Redesigning an antibody Fv against a bacterial heavy metal transport/detoxification protein

A histidine lodged between two cysteines was the most distinctive residue of the site on this target, a bacterial heavy metal transport/detoxification protein. It sat near the start of a helix, which the antibody Fv engaged along with a strand and nearby loops.

Target sequence: MPSVTVKGMSCNHCKMSVTKAVAGVSGVKDVDVSLEKGEAAWTESAPVDVDAVKAAIRKAGFDVE

Starting design: VH: QVQLVQSGAEVKKPGASVKVSCKASGYTFGGSFAHWVRQAPGQGLEWMGYIILKGRDIKYHQNFKDRVTMTRDTSISTAYMELSRLRSDDTAVYYCAREDEDLIGSGFPHYWGQGTTVTVSS VL: DIVMSQSPSSLSASVGDRVTITCKSSQSVLFYISGKNQLAWYQQKPGKSPKLLIYWASTLESGVPDRFSGSGSGTDFTLTISSLQPEDFATYYCQQSLKGGTFGQGTKLEIK

Computed backbone of the complex, before any changes:
């Protein structure tokens, strides 16, 4: 399951914001955001551009590794 | 033009379960959050949790987390809430609600279903 | 958990009155990444679903009359109705969305 590390997620609203950001990227099917791991993971229905995922998360205000 | 239509009223005995459905029309179901809120007679609004259509992001309020299950079927634009081990104090109107399409992820319910009355009596 | 406390619990007022309802949260609801307070106000009439009036503490929802306004930040918030109309007699709820979606207990606004 592809994933990225997301910094600065401290509350449930952070999860909602990152979930919305990742879910909006073309080819993303299901999203799983973990506050505990500091990760956003997803499944794919079509090829996903990971740089687009990172850009969407950064636009939502979070740092991504 | 957005409409949320909930399943009809239910009468249940203590110990049973109830599953309420909420079908959306005029709304893109993907990426949205379905909130569930209940209201006992003469009481205030009680937030039960949410589920996202597109993924595994689910949050249950602590008071319900052992008895509630929220699911969805994206092929028919429908969210579900099931409450098990019903008690008489679960008698309430159960609402589904969705966020405005411009405010997805905000956590502010904007479009509300008509409510489903669930009566739990012996 | 963030507890939302409204005051007063009920209030009687006349058409034309200015009304203020307060909401206090047990923790700040400011989302410092966005700079927005995760607070909304709802109106509910008997037998009806709630209606969103205000979000982000002070942003008026489309179609809501401008006699409604919201203010406050962090933990202390106020809903104001500048000149009550007959259709404003209802129960009002605040709601935070920073941690879960907790509602205040409600404020019932009745005609005097």

All structures and changes in binding described here were computed, and none was checked by experiment. Numbering is sequential along each chain rather than by an antibody scheme, and binder residues are marked VH or VL.

In the starting model, VL gathered around target Cys11, His13 and Cys14. VH lay along the helix, its CDR-H2 reaching the strand at target Lys29 to Val31.

1. VL Ile33Val, in CDR-L1, was predicted to underperform the starting design. The isoleucine had rested against the target loop at Gly61 and Phe62. Valine is one carbon shorter and might have covered that patch less well, but the mutant could not be placed reliably, so the cause remained open.

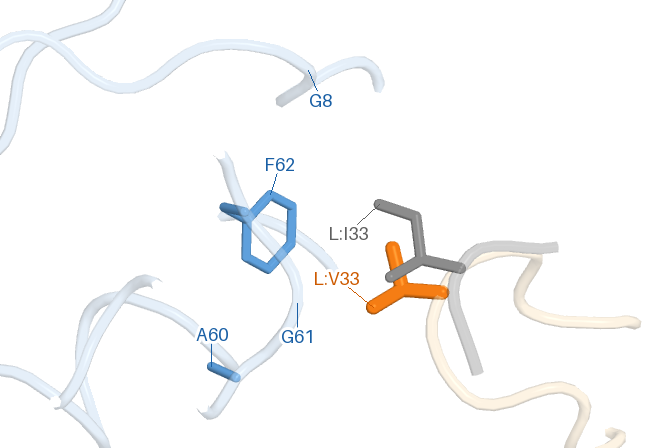
VL Ile33Val is shown with the old side chain in gray, the new one in orange, and target Gly8, Ala60, Gly61 and Phe62 in blue. Each close-up shows one of several predicted models, with close polar atoms joined by dashes; the text counts only contacts that most of the models share.

2. With VL Gln38His, also in CDR-L1, the binder was expected to hold the target less avidly. The glutamine had lain against target His13 and hydrogen-bonded to it. A rigid ring may have been unable to reproduce the flexible amide's geometry, though no dependable model of the complex emerged.

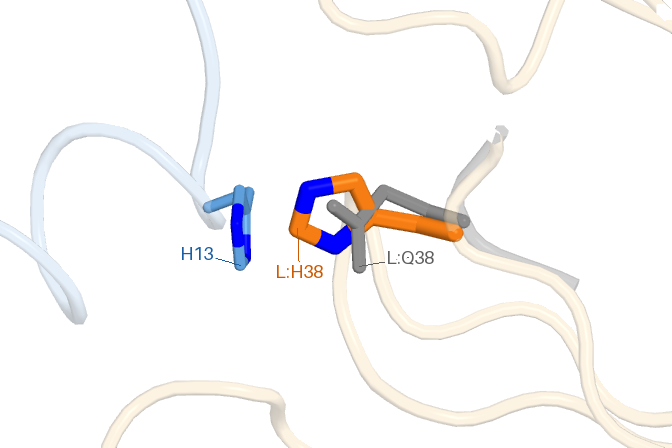
VL Gln38His is overlaid on the earlier design's pose beside target His13.

3. Predicted affinity following VH Tyr50Phe and VH Lys54Glu, both in CDR-H2, turned out lower. The tyrosine had contacted target Asn12 and Met16, hydrogen-bonding to the former, while the lysine had bonded to the backbone of target Ala23 and Val28. Both substitutions removed a hydrogen-bond donor, but the pose was uncertain and neither could be blamed alone.

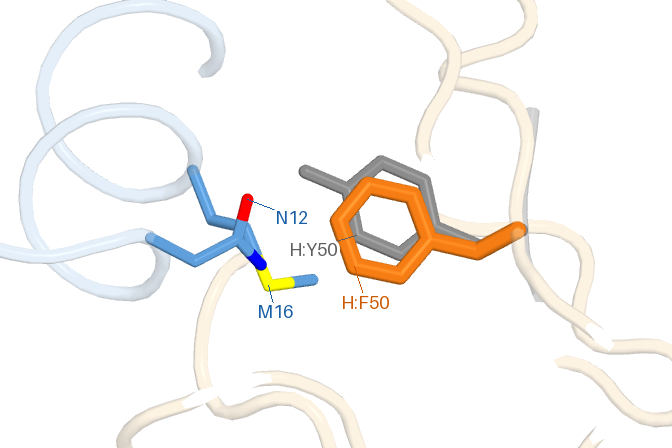
VH Tyr50Phe is overlaid on the earlier design's pose with target Asn12 and Met16.

4. VH Lys54Phe fell short of the working design in the prediction. Besides bonding to target Ala23 and Val28, the lysine had leaned on Lys29 and paired backbone to backbone with Val31. A phenyl ring offers backbone carbonyls no hydrogen bond, a plausible reason for the decline, although this mutant found no convincing placement.

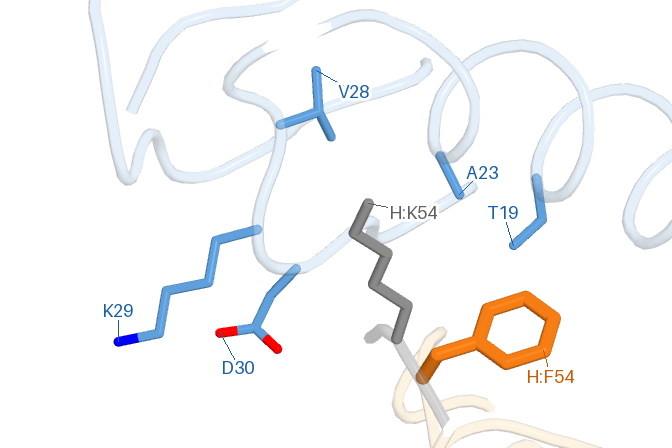
VH Lys54Phe appears with target Thr19, Ala23, Val28, Lys29 and Asp30.

5. With VL Lys99Asn, in CDR-L3, the binder was predicted to bind far more avidly. The lysine had pressed against target Cys11, whereas the asparagine only grazed Asn12. These contacts did not explain so large a gain; perhaps a short, neutral side chain was easier to accommodate beside the cysteine loop. This mutant became the working design.

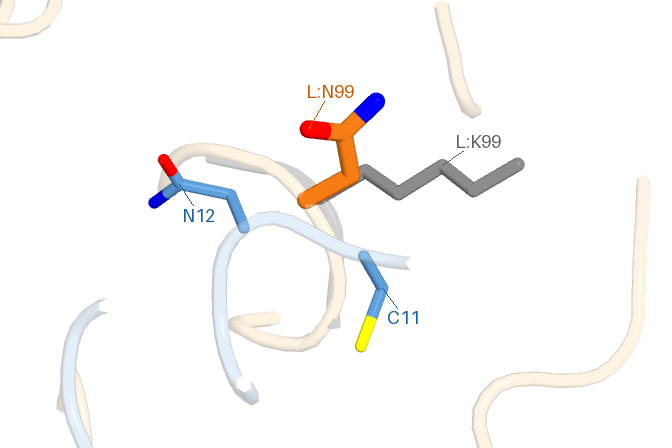
VL Lys99Asn appears beside target Cys11 and Asn12.

6. Computed affinity after VH Glu99Asp, in CDR-H3, and VL Ile33Val came out lower. The glutamate had scarcely reached target Met16, while the aspartate formed a salt bridge with Lys20, and the valine still covered Gly61 and Phe62. Backbone hydrogen bonds to target Lys20 and His13 appeared, but VH Ile104 came off Lys20 and VL Leu98 off Cys11. The lost packing may have outweighed the polar gains.

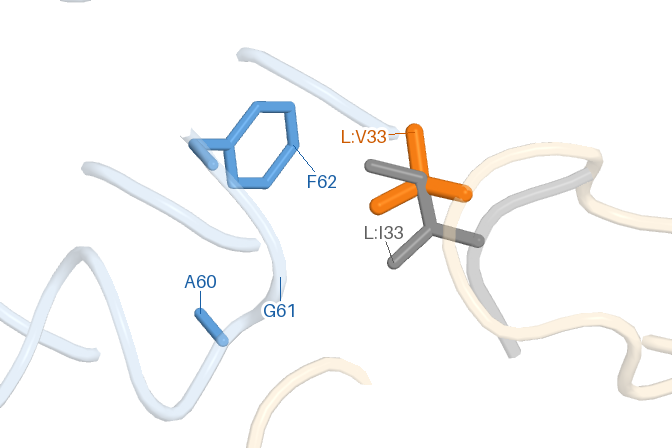
VL Ile33Val is drawn with target Ala60, Gly61 and Phe62.

7. VH Asp57Leu, in CDR-H2, with VL Ile33Trp was predicted to trail the working design by a wide margin. The aspartate had lain against target Lys15 and hydrogen-bonded to Thr19, a polar setting unlikely to suit leucine. Tryptophan may also have crowded target Gly61 and Phe62, where isoleucine had fitted. No trustworthy pose was available to test either idea.

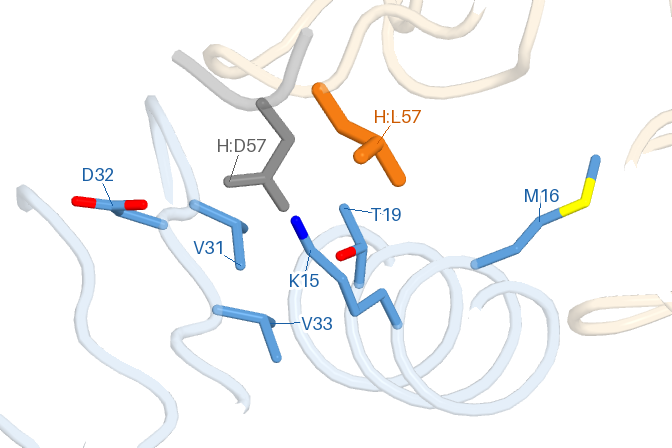
VH Asp57Leu appears among target Lys15, Met16, Thr19, Val31, Asp32 and Val33.

8. With VL Ile33Val alone, now alongside VL Asn99, the binder was expected to bind much as before. Valine met target Gly61 and Phe62 just as isoleucine had. Its earlier penalty therefore seemed to depend on the background, and the decline in mutant 6 pointed to VH Asp99 or to the combination. The working design kept isoleucine.

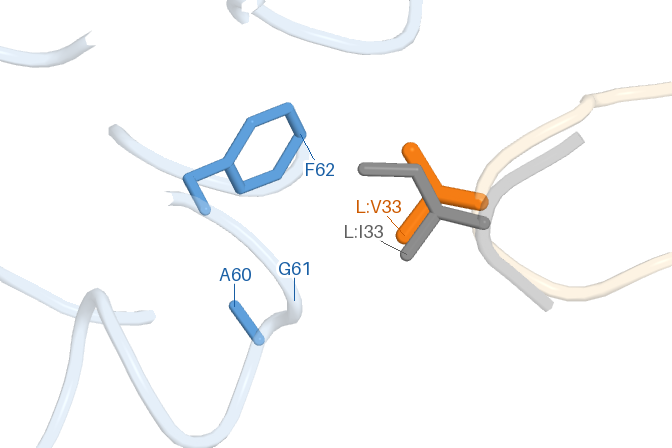
VL Ile33Val is shown against target Ala60, Gly61 and Phe62.

9. Modelled affinity following VH Ile52Phe, in CDR-H2, and VH Glu99Asp turned out higher. Isoleucine had covered only target Thr19, whereas the ring reached Ala23 as well, one helical turn along. The aspartate made no lasting contact in place of the glutamate's brush with target Met16, and VL Leu98 left Cys11. Broader coverage of the helix was an attractive explanation, though the ring was not tested alone. Both substitutions were carried forward.

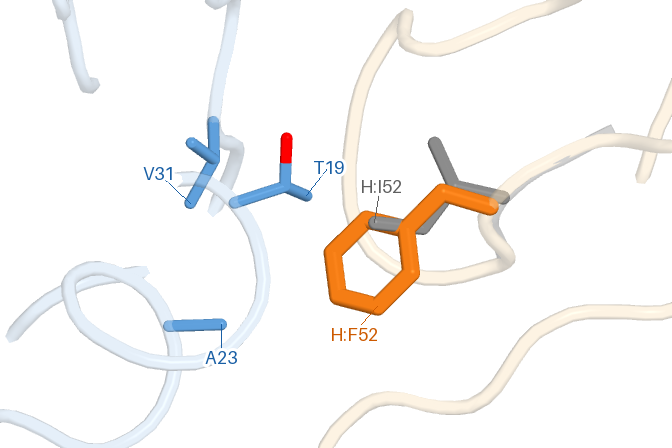
VH Ile52Phe appears with target Thr19, Ala23 and Val31.

10. VH Lys54Val with VH Gly105Lys, in CDR-H3, was computed to underperform the working design. Valine kept the backbone pairing with target Val31 but gave up the bonds to Ala23 and Val28 and the contact with Lys29. The new lysine lost the glycine's backbone bond to target His13 and found no steady partner. Nearby, VH Asp102 and Ser106 gained bonds to target Lys20, and VH Leu103 met Ser17.

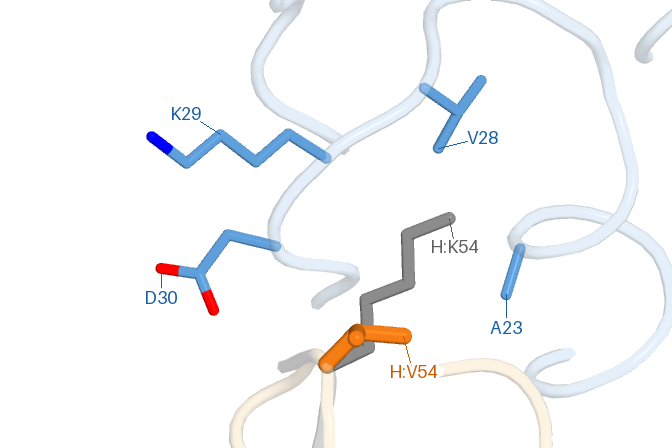
VH Lys54Val is drawn with target Ala23, Val28, Lys29 and Asp30.

11. With VH Lys54Val alone, the binder was predicted to bind far less avidly. Valine merely skimmed target Lys29, Asp30 and Val31, and all the lysine's hydrogen bonds vanished, although VL Leu98 regained target Cys11. The position apparently needed a long side chain ending in a donor. By comparison, VH Lys105 seemed to have softened the loss in mutant 10, perhaps through the rearranged CDR-H3 contacts.

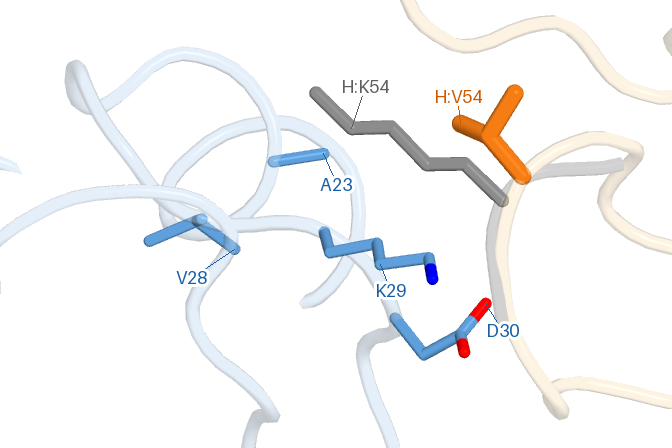
VH Lys54Val is shown beside target Ala23, Val28, Lys29 and Asp30.

12. Predicted affinity after VH Phe52Val and VH Asp57Thr came out much lower. Valine held target Thr19 but no longer reached Ala23. Threonine stayed against target Lys15 without the aspartate's salt bridge or its hydrogen bond to Thr19, and VL Leu98 lost its backbone bond to His13. Both the reduced bulk and the missing charge could have contributed.

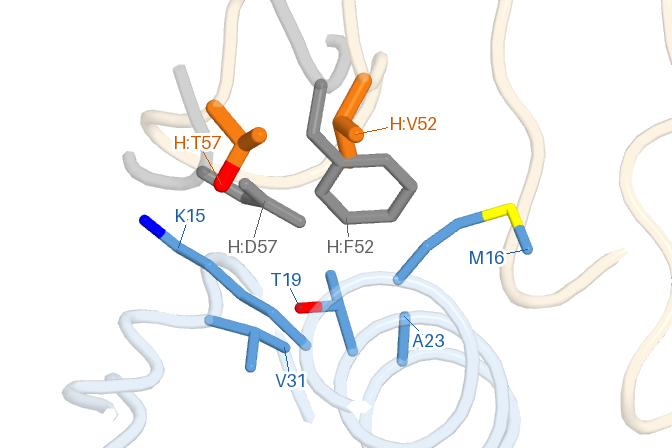
VH Asp57Thr and VH Phe52Val appear with target Lys15, Met16, Thr19, Ala23 and Val31.

13. VH Tyr50Gln with VH Ile104Thr, in CDR-H3, stood below the working design in the prediction. Glutamine only brushed target Met16, where tyrosine had packed against it and bonded to Asn12. Threonine preserved the isoleucine's contact with target Lys20. VH Phe33 also lost target Thr19 and VH Asp57 lost Lys15, suggesting that the pair loosened the wider fit along the helix.

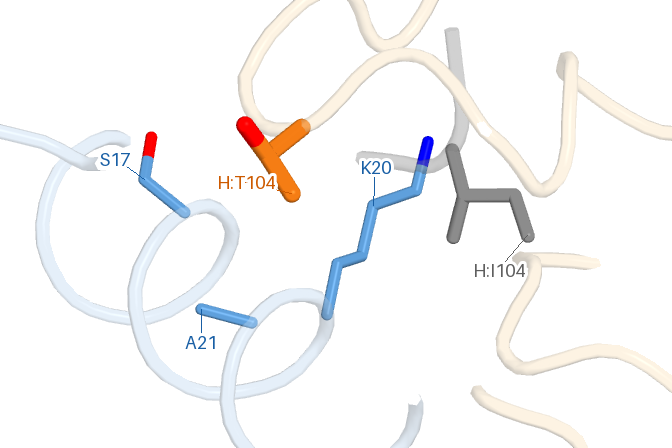
VH Ile104Thr is shown with target Ser17, Lys20 and Ala21, the old binder overlaid on the new pose.

14. With VL Gly100Asn, in CDR-L3, the binder was expected to bind less avidly. Both residues made only glancing contact with target Asn12, so the interface offered no explanation. The loop may have relied on glycine's backbone freedom.

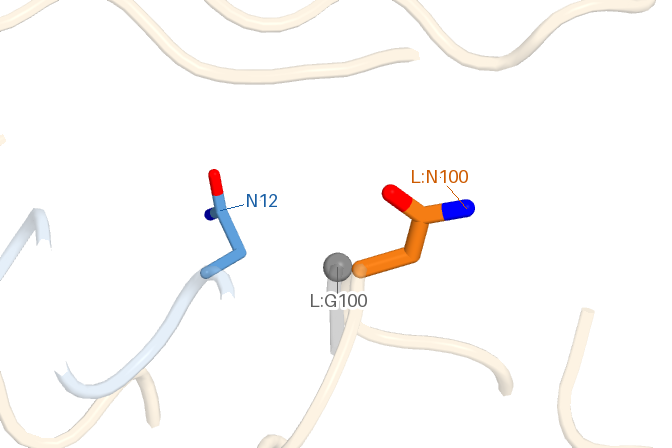
VL Gly100Asn appears beside target Asn12.

15. Computed affinity following VH Gly30Thr and VH Phe33Tyr, both in CDR-H1, turned out higher. Neither glycine nor threonine made a persistent contact, while the aromatic ring kept target Met16 and exchanged Thr19 for Lys20. VH Asp99 and the backbone of VH Leu103 also engaged that lysine, and VH Arg56 gained a salt bridge to target Asp30, though VL Leu98 lost its backbone bond to His13. Better enclosure of target Lys20 may have helped, but the credit belonged to the pair, and both entered the working design.

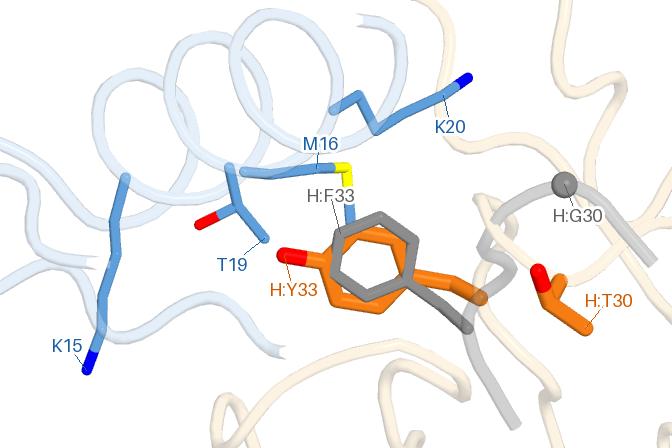
VH Phe33Tyr and VH Gly30Thr are drawn with target Lys15, Met16, Thr19 and Lys20.

16. VH Gly31Leu, in CDR-H1, with VH Gly105Asn was predicted to underperform the working design. Leucine settled on target Ala23 and Gly24, where glycine had only skirted Lys20 and Ala23, but asparagine lost the backbone bond to His13. Around target Lys20, packing by VH Asp99 and Ile104 and the VH Leu103 backbone bond gave way to new contacts from VH Leu103 and Ser106. That rearrangement may have cost more than the leucine added.

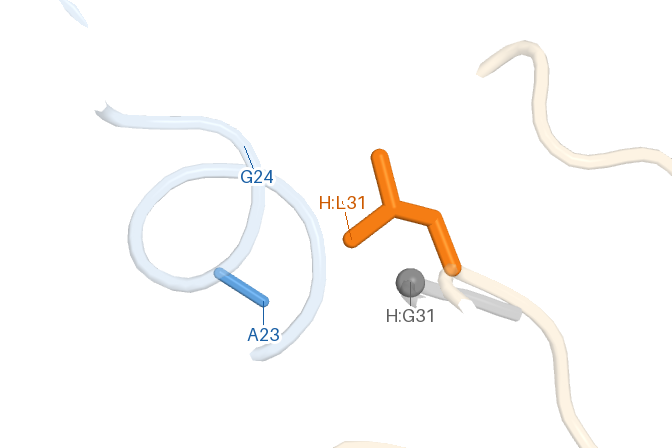
VH Gly31Leu appears with target Ala23 and Gly24.

17. With VH Gly55Ile, in CDR-H2, and VH Gly105Ser, the binder was expected to bind much less avidly. Serine preserved the backbone bond to target His13. Isoleucine traded the glycine's backbone bond to target Asp30 for contact with Thr19, Asp30 and Val31. Despite some gains elsewhere, neighbouring VH Lys54 lost its hold on target Val28, Lys29 and Val31. The added bulk probably disturbed the strand pairing, though neither substitution was isolated.

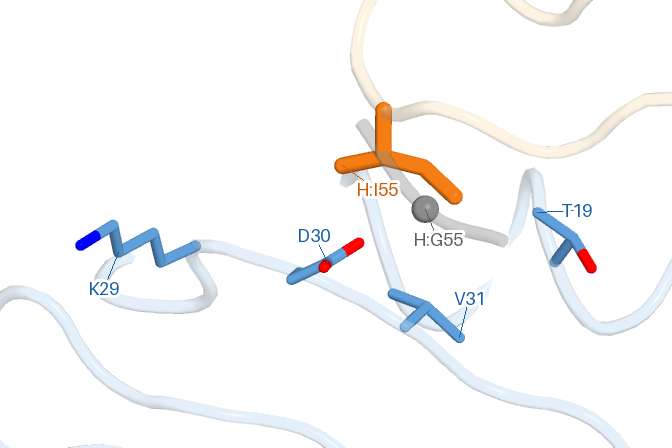
VH Gly55Ile is shown among target Thr19, Lys29, Asp30 and Val31.

18. Modelled affinity after VH Phe52Gln and VH Lys59His, both in CDR-H2, came out far lower. The phenylalanine had by now spanned target Thr19, Lys20 and Ala23, whereas glutamine hardly reached Thr19 and Val31. Histidine hydrogen-bonded to target Asn12, which the lysine had only grazed, and other contacts appeared too. However, VH Tyr33 left target Lys20 and VH Lys54 lost its bonds to Ala23 and Val28, suggesting that the phenyl ring had also supported its neighbours.

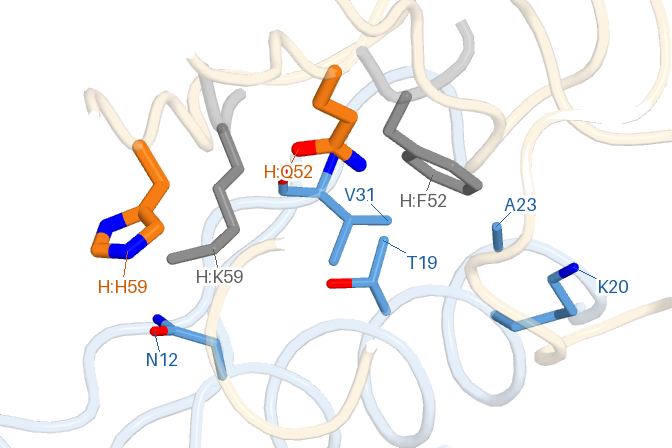
VH Phe52Gln and VH Lys59His appear with target Asn12, Thr19, Lys20, Ala23 and Val31.

The best design overall was mutant 15, which carried VH Gly30Thr, Phe33Tyr, Ile52Phe and Glu99Asp together with VL Lys99Asn. It was predicted to bind far better than the starting design, and its interface was modelled with confidence.

Final design: VH: QVQLVQSGAEVKKPGASVKVSCKASGYTFTGSYAHWVRQAPGQGLEWMGYIFLKGRDIKYHQNFKDRVTMTRDTSISTAYMELSRLRSDDTAVYYCARDDEDLIGSGFPHYWGQGTTVTVSS VL: DIVMSQSPSSLSASVGDRVTITCKSSQSVLFYISGKNQLAWYQQKPGKSPKLLIYWASTLESGVPDRFSGSGSGTDFTLTISSLQPEDFATYYCQQSLNGGTFGQGTKLEIK

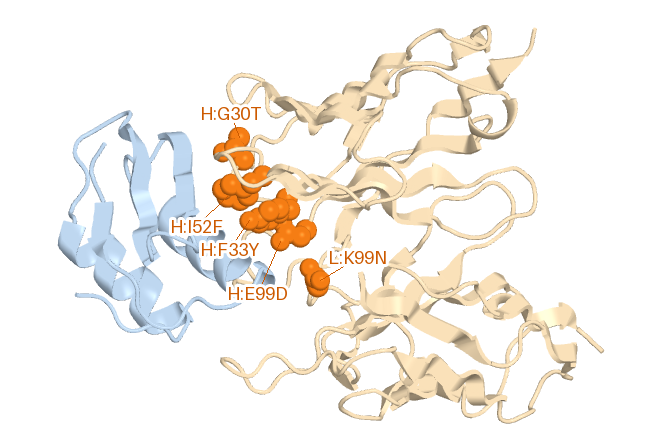
The whole final complex is shown with the target in pale blue, the binder in pale orange and the side chains that differ from the start as orange spheres.

On the target helix, the predictions favored aromatic cover with acidic residues alongside. VH Tyr33, Tyr50 and Phe52 between them covered target Met16, Thr19, Lys20 and Ala23. VH Asp57 paired with target Lys15, while VH Asp99, Ile104 and the CDR-H3 backbone surrounded target Lys20, although that aspartate was never shown to help on its own.

At the strand, they favored a long hydrogen-bond donor, VH Lys54, followed by an unobstructive VH Gly55. This arrangement preserved backbone pairing with target Val31, while VH Arg56 and framework VH Arg72 met the charge of target Asp30.

Around target His13 and its cysteines, the preferred design kept aromatic VL Phe31 and Tyr32, the amide of VL Gln38, and glycines at VL 100 and VH 105, with neutral asparagine strongly favored over lysine at VL 99. A medium aliphatic side chain at VL 33 suited target Gly61 and Phe62. The predictions argued against replacing VH Lys54, and against combinations that removed the rings at VH 50 or 52, neutralized VH Asp57 or added bulk at VH 55. New contacts seldom made up for disturbing the hold of CDR-H2 on the helix and strand.